The binder covered a surface of helices and adjoining loops on a vWA domain-containing protein from Actinomadura fibrosa.

Target sequence: MFLARLAEGRLLSYETRGEEHLGRGPLIICLDASPSMWETVAGHHASQAASAVDPTRETWAKAVTLVLLDHTANAVPPRQVTVVRFSVDIDSTHHFPAGRPPAPDEILALAGAWKAEGGTDYWPPLHNALTLIADARHHPRQDGAADVVFLTDGEHHGHTAWLKTFRARKAELGFRVFGVAIAGQPSPELTAISDTVHTIDDLTDPSDARALFRL

Starting binder, a 92-residue minibinder: SSAERRAVYRIPRALLESLMREYGDEEEVREKLKFWVELLDEFKERAAEGELSEIGFLVLFVAEVDRLREAIENGEFDDYLDDVRRVLAEDD

Predicted complex (target, then binder):
């Protein structure tokens, strides 16, 4: 429910609330690609006997990302999306303009395997998100408030001195962060950056999927 | 209907079509991709009955696409084909 409505830009969508978080601005998806995301996860409700490959946390995060990307392409109004893959630093950035469905080659690039370095640092992707959001605010357009979806297993392995700066800039720019902990407990750092935190224990369970997407 | 236009069905279809276009010259890859097309319909029925979340199929499909892409990029395509042959033989 919540992520699907976020992707569709339906939160706070009244015209008389033009200064509120309308969910019409950039959507930034921060996708954890660190090695702990390569651990296999069990899907209790899928026919895993039909596949030679076990899903991982990364597989679940990619599936969530692809659904969000498709929902935003079909939202009214559609939203531009930037996917930022990160580990100890930013590994790649993928841009999807509003109003154009993602091409199969772009979808395949997101689904492809990643060979990131070890460790997990939340600051580089969040700093990049701040830059993208700040740049978007300088141009007159139909864009409203931005949103950030932060997909991780809940681990953070860096210093936290940046948290104060991040929270101040987040308040100044007026955007929201939706943390998603994939097959893991949210870290204090994930909780500290997020307006809400969602935990996925089993993405193949209709209960878990319904909570995220209203499937 | 709106459920049939959901991302969980549209995304696997688009990816399968792209993979068939790019790699469909190899018979074993083509047979595996055809198997996934048939499995998509089965998963839609299970999801309609509440037995599987619709995104659960996408998770399994993304894992397969990821493995195929990695094998090609790392020059391990023959190993991938051997695994496909094994899985297809076990399903028979």
């Amino acid at each position: 429910m919540f992520l699907a409505r976020l992707a569709e830009g339906r939160l706070l969508s009244y015209e008389t609330r033009g200064e509120e978080h309308l969910g019409r601005g950039p959507l930034i998806i921060c996708l954890d690609a660190s090695p702990s995301m390569w651990e296999t996860v069990a899907g209790h409700h899928a026919s895993q006997a039909a596949s030679a490959v076990d899903p991982t946390r990364e597989t679940w995060a990619k599936a969530v990302t692809l659904v969000l990307l498709d929902h935003t392409a079909n939202a009214v109004p559609p939203r531009q999306v930037t996917v930022v893959r990160f580990s100890v630093d930013i590994d790649s950035t993928h841009h999807f303009p509003a109003g154009r469905p993602p091409a199969p080659d772009e979808i395949l690039a997101l689904a492809g395997a990643w060979k990131a370095e070890g460790g997990t640092d939340y600051w580089p992707p969040l700093h990049n998100a701040l830059t993208l959001i700040a740049d978007a605010r300088h141009h007159p357009r139909q864009d409203g408030a931005a949103d950030v979806v932060f997909l991780t297993d809940g681990e953070h392995h860096g210093h936290t001195a940046w948290l104060k700066t991040f929270r101040a800039r987040k308040a100044e720019l007026g955007f929201r962060v939706f943390g998603v902990a994939i097959a893991g407990q949210p870290s204090p750092e994930l909780t500290a950056i997020s307006d809400t935190v969602h935990t996925i224990d089993d993405l193949t369970d209709p209960s878990d999927a319904r909570a995220l997407f209203r499937l | 209907s709106s459920a049939e236009r959901r991302a969980v069905y549209r995304i696997p279809r688009a990816l399968l079509e792209s993979l068939m276009r790019e790699y469909g010259d190899e018979e074993e890859v083509r047979e595996k991709l055809k198997f996934w097309v048939e499995l998509l319909d089965e998963f839609k029925e299970r999801a309609a009955e509440g037995e599987l979340s619709e995104i659960g199929f996408l998770v399994l499909f993304v894992a397969e696409v990821d493995r195929l892409r990695e094998a090609i990029e790392n020059g391990e395509f023959d190993d991938y084909l051997d695994d496909v042959r094994r899985v297809l033989a076990e399903d028979d």

Binder helix 1 lay against target L66, D70, P104, I107 and L108, while helix 3 reached from target V53 to K62 and A113. All structures were computer models, and all effects on binding were predicted from them rather than measured. Each mutant was compared with the parent sequence, the best design up to that point. Mutations always refer to the binder.

Mutant 1, R6W with L15E, was strongly disfavored by the calculation. R6 had made no steady contact, whereas L15 had packed against target I107 and L108. No reliable binding mode emerged, plausibly because glutamate brought a charge into this nonpolar patch.

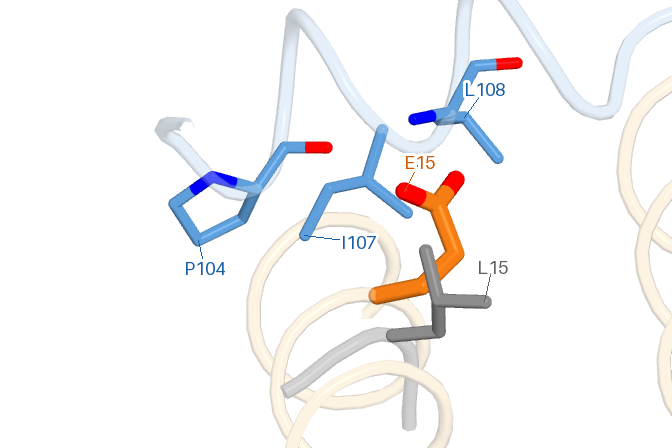
L15E overlaid on the parent pose near target I107 and L108, with the old side chain gray, the new one orange and target residues blue. In every panel, a dashed line is a polar contact in that particular model; a bond that most other predictions lack is treated as absent in the text.

With L15Y and L60S, predicted affinity fell sharply, and the binder could not be placed with confidence. Tyrosine may have been too bulky beside target I107 and L108, while serine offered little to replace L60's packing against target A46 and P55.

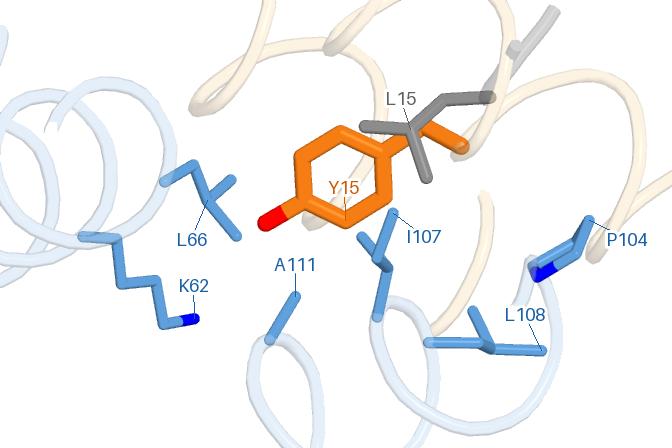
L15Y beside target I107, L108 and A111.

E54R with D66N gave a poorer predicted binder. Position 54, in helix 3, only grazed the target with either residue. D66 had formed a salt bridge with target K62 and a hydrogen bond to the target A113 backbone. Neutral asparagine kept neither, a likely cost.

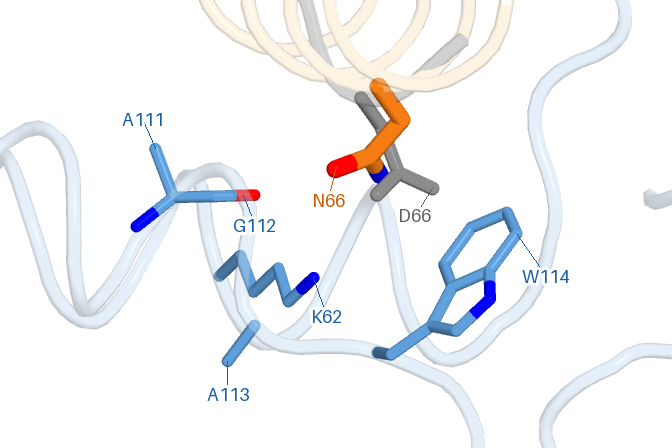
D66N near target K62, G112 and A113.

The pair D66K and V87S was predicted to be very damaging, leaving no dependable pose. Lysine may have been repelled by target K62, and serine removed the helix 4 valine that had rested on target A52.

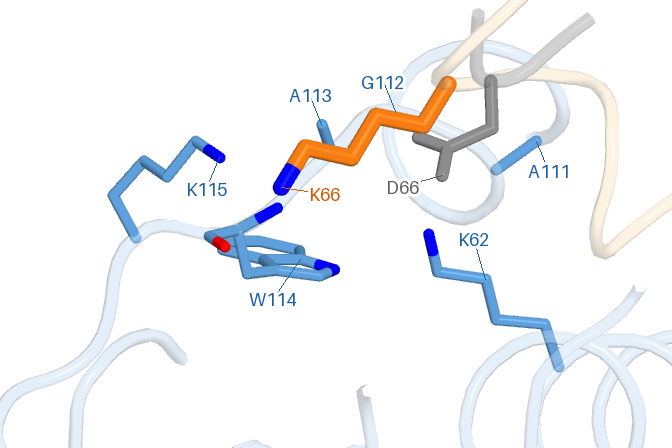
D66K overlaid on the parent pose near target K62 and A113.

Predicted affinity increased with V62I and E64N, and this mutant became the parent sequence. The larger I62 kept valine's contacts with target T59 and K62 and also reached target A63. E64 had only brushed target A52 and V53, whereas N64 hydrogen-bonded to the V53 backbone. The binder also shifted, bringing I11 onto target V67, so the gain could not be assigned to either mutation.

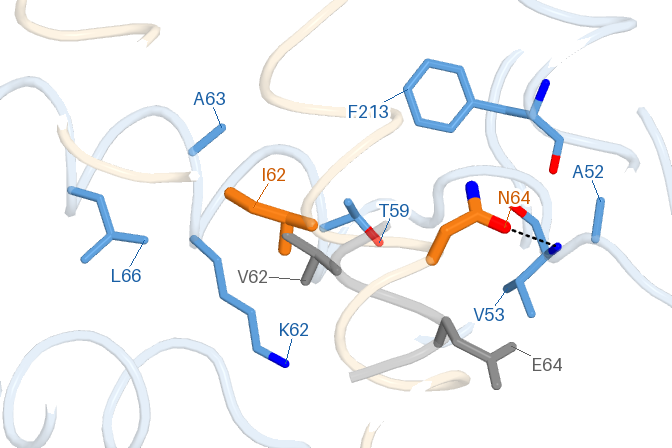
V62I and E64N among target V53, T59, K62 and A63.

S18E with L58Y was a much poorer predicted binder, with no trustworthy placement. S18 had lain against target P104 and L108, and L58 against target A63. A new charge near target D105, or a ring too large for the space at position 58, might have been responsible.

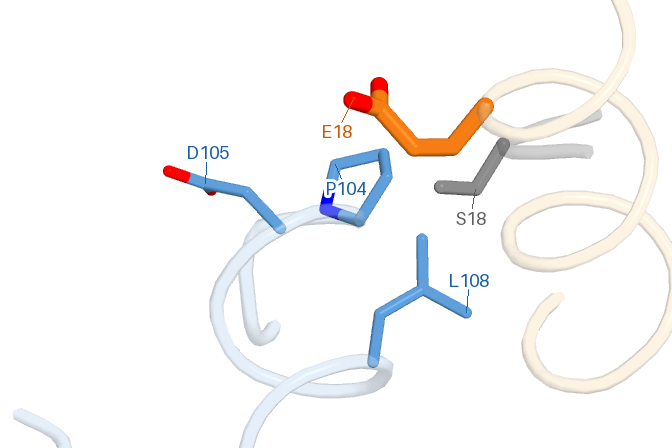
S18E near target P104, D105 and L108.

Under A7L and R46Y, predicted affinity decreased. A7 had touched target D70, and leucine added target V67, while position 46 lost a faint contact with target L212. The pose moved, and binder I55 and V59 left target W60 and T59, respectively. Leucine's extra reach may have come at the expense of packing elsewhere.

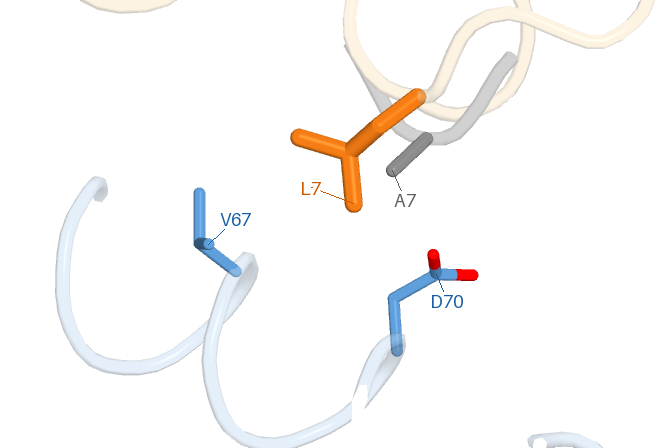
A7L beside target V67 and D70, with the parent overlaid on the new pose.

E22V with L60F was predicted to be tolerated, with little change, but was not retained. Position 22 gave up a marginal contact with target L108. L60 had packed on target P55, whereas phenylalanine only skimmed target A52 in a shifted pose, suggesting that the P55 contact was dispensable.

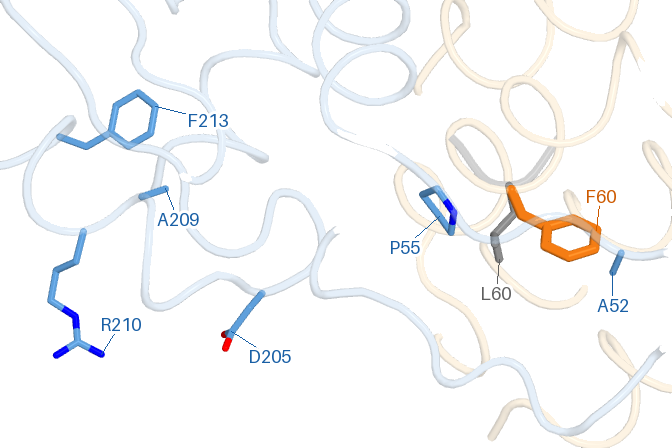
L60F near target A52 and P55.

For L58A with L60I, predicted affinity dropped steeply, and no convincing complex formed. The leucines had contacted target A63 and P55, respectively. Alanine may have left a cavity, and isoleucine, branched close to the backbone, may have fitted helix 3 poorly.

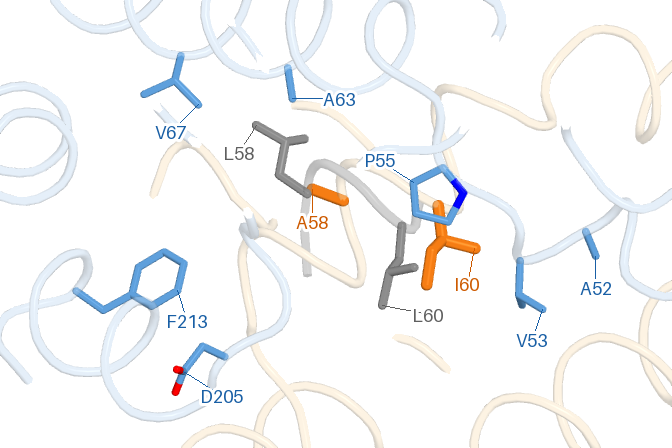
L58A and L60I near target P55 and A63.

F43L with D83E left predicted affinity about the same, and the parent was kept. In helix 2, leucine lost the ring's contacts with target L212 and F213, while position 83 remained peripheral, near target V53 instead of S51. As the pose adjusted, binder I55 picked up target L203, A209 and F213, perhaps compensating.

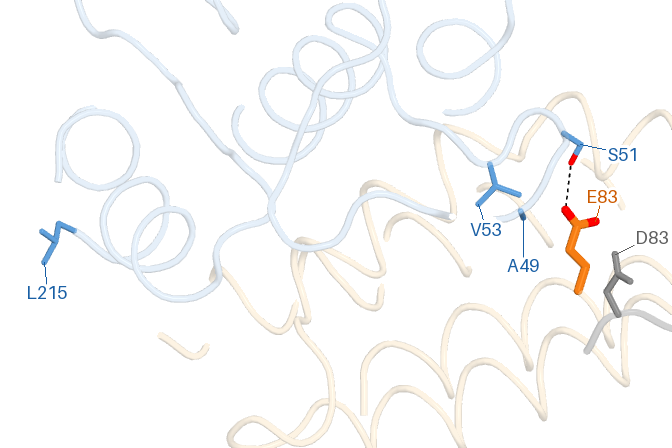
D83E near target S51 and V53.

The calculation disfavored D66W with D83S. In this parent D66 only grazed target G112 and A113, and tryptophan made similarly slight contact with target G112 and W114. Position 83 stayed at the rim. The binder shifted and N64 lost its hydrogen bond, though removal of the acid near target K62 may also have mattered.

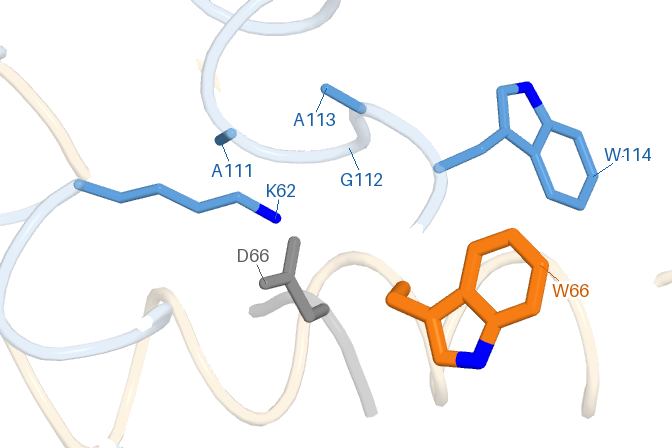
D66W near target K62, G112 and W114.

N64S with E70D was roughly neutral in the calculation and was not carried forward. Serine lost the hydrogen bond to the target V53 backbone, and neither acid at position 70 made steady contact. That bond therefore seemed inessential, although new contacts, including binder F43 with target A49, may have offset its loss.

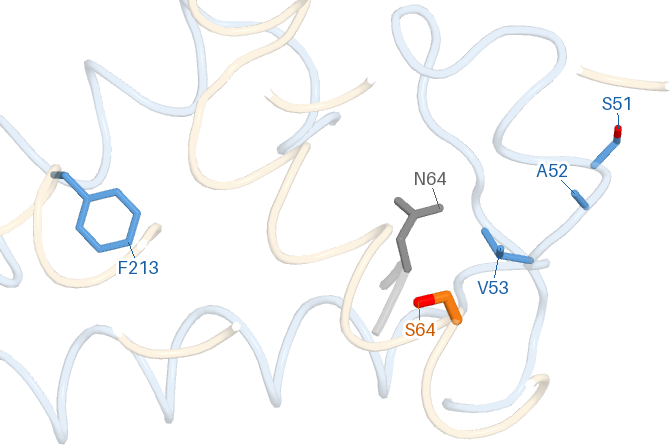
N64S beside target A52 and V53.

Predicted affinity rose with L15I and D66E, which were both adopted into the parent sequence. I15 preserved leucine's packing against target I107, L108 and A111. Glutamate, one carbon longer than aspartate, turned a glancing contact into packing on target G112 and A113 and restored the hydrogen bond to the A113 backbone. Its reach was the more evident explanation, but it was not tested alone.

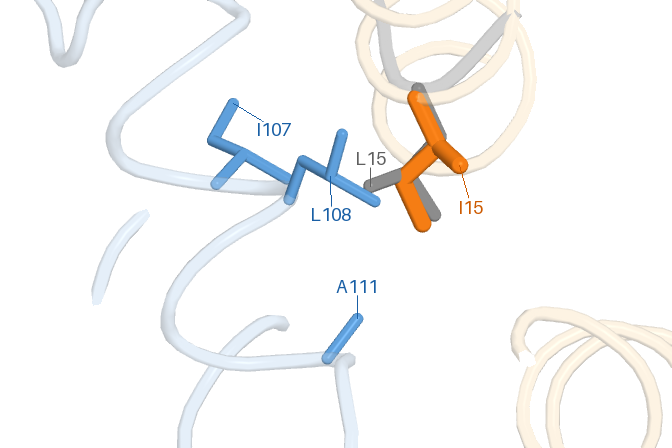
L15I against target I107, L108 and A111.

A14G with Y80R was heavily disfavored by the calculation. A14 had packed against target P104 and I107, but glycine scarcely touched P104. Position 80 exchanged target L215 for A52. In the shifted pose, binder I11, I15 and E17 also lost contacts, suggesting that helix 1 had loosened, perhaps because glycine lacks a methyl group and tends to destabilize helices.

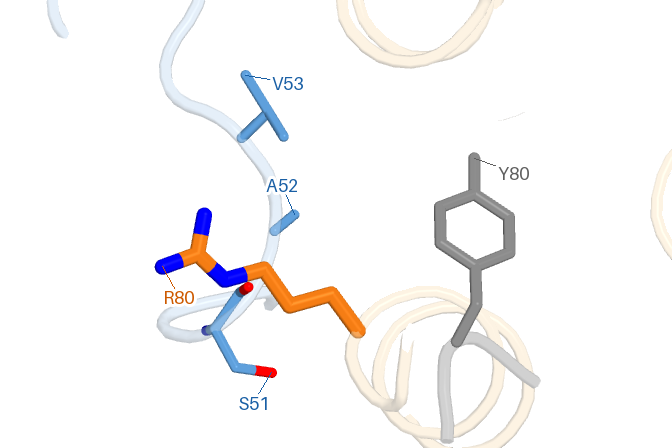
Y80R near target S51, A52 and V53, with the parent overlaid on the new pose.

I15Y with D83M produced a large decrease in predicted affinity. Tyrosine kept target L108 but lost I107 and A111, and position 83 moved from target L215 to A52. Binder I11, A14 and E17 lost contacts too. As in mutant 2, the ring at position 15 may have been too large for helix 1 to sit closely.

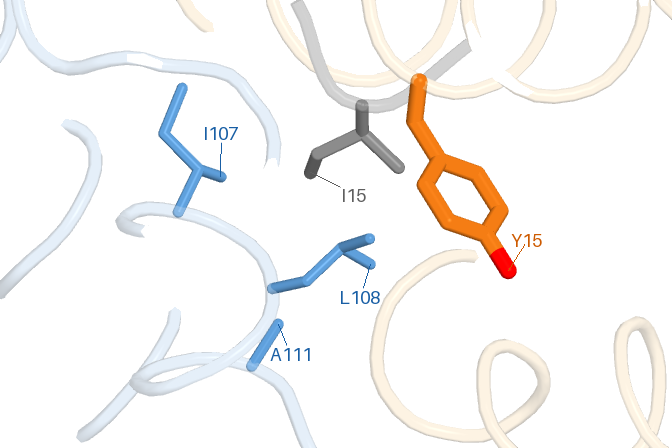
I15Y beside target I107, L108 and A111.

A7V with R69E was predicted to be highly advantageous and became the parent sequence. Valine contacted target V67 and D70, as alanine had in this parent, possibly filling the space better without leucine's length. R69 had barely reached target L108, whereas E69 hydrogen-bonded to the target A113 backbone. The pose also shifted, placing binder F43 on target A50 and S51, and the contributions could not be separated.

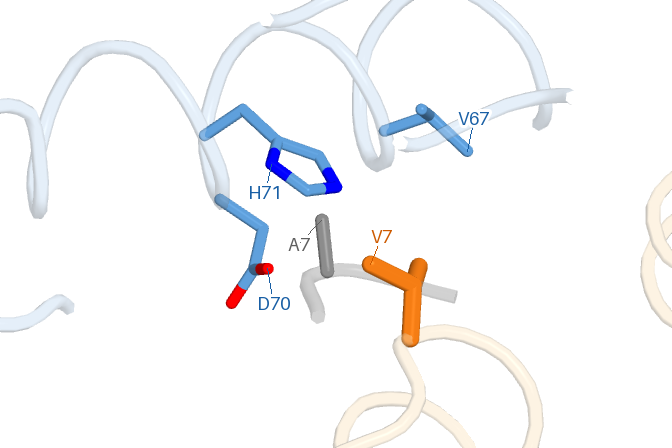
A7V beside target V67, D70 and H71.

This mutant was the best overall and a far better predicted binder than the start, with a confidently modelled interface. It carried A7V, L15I, V62I, E64N, D66E and R69E.

Final sequence: SSAERRVVYRIPRAILESLMREYGDEEEVREKLKFWVELLDEFKERAAEGELSEIGFLVLFIANVERLEEAIENGEFDDYLDDVRRVLAEDD

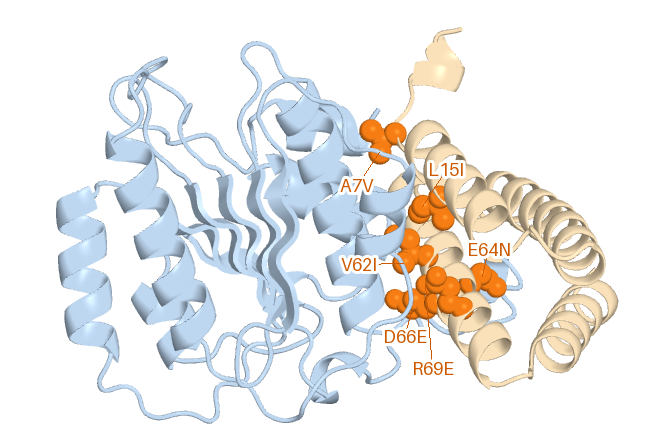
The final complex, with the target pale blue, the binder pale orange and side chains that differ from the start as orange spheres.

Although mutations were always tested in pairs, the predictions favored a consistent arrangement. Helix 1 called for compact aliphatic residues: V7 and I11 against target V67, A14 against target P104, and I15 against target I107 and A111, with R10 forming a salt bridge to target D70. Along helix 3, nonpolar I55, V59 and I62 covered target P55, T59, W60, A63 and L203. Acids were favored at positions 66 and 69, where E66 finally paired with target K62 and hydrogen-bonded to target T59, despite the nearby target E58, and E69 engaged the target A113 backbone.

Positions 22, 43, 64 and 70 appeared more permissive. The predictions argued against glutamate or tyrosine at 15, loss of the acid at 66, and replacing L58 with alanine or tyrosine. Leucine at 7, glycine at 14, glutamate at 18, and serine or isoleucine at 60 were also suspect, although each appeared in only one disfavored pair.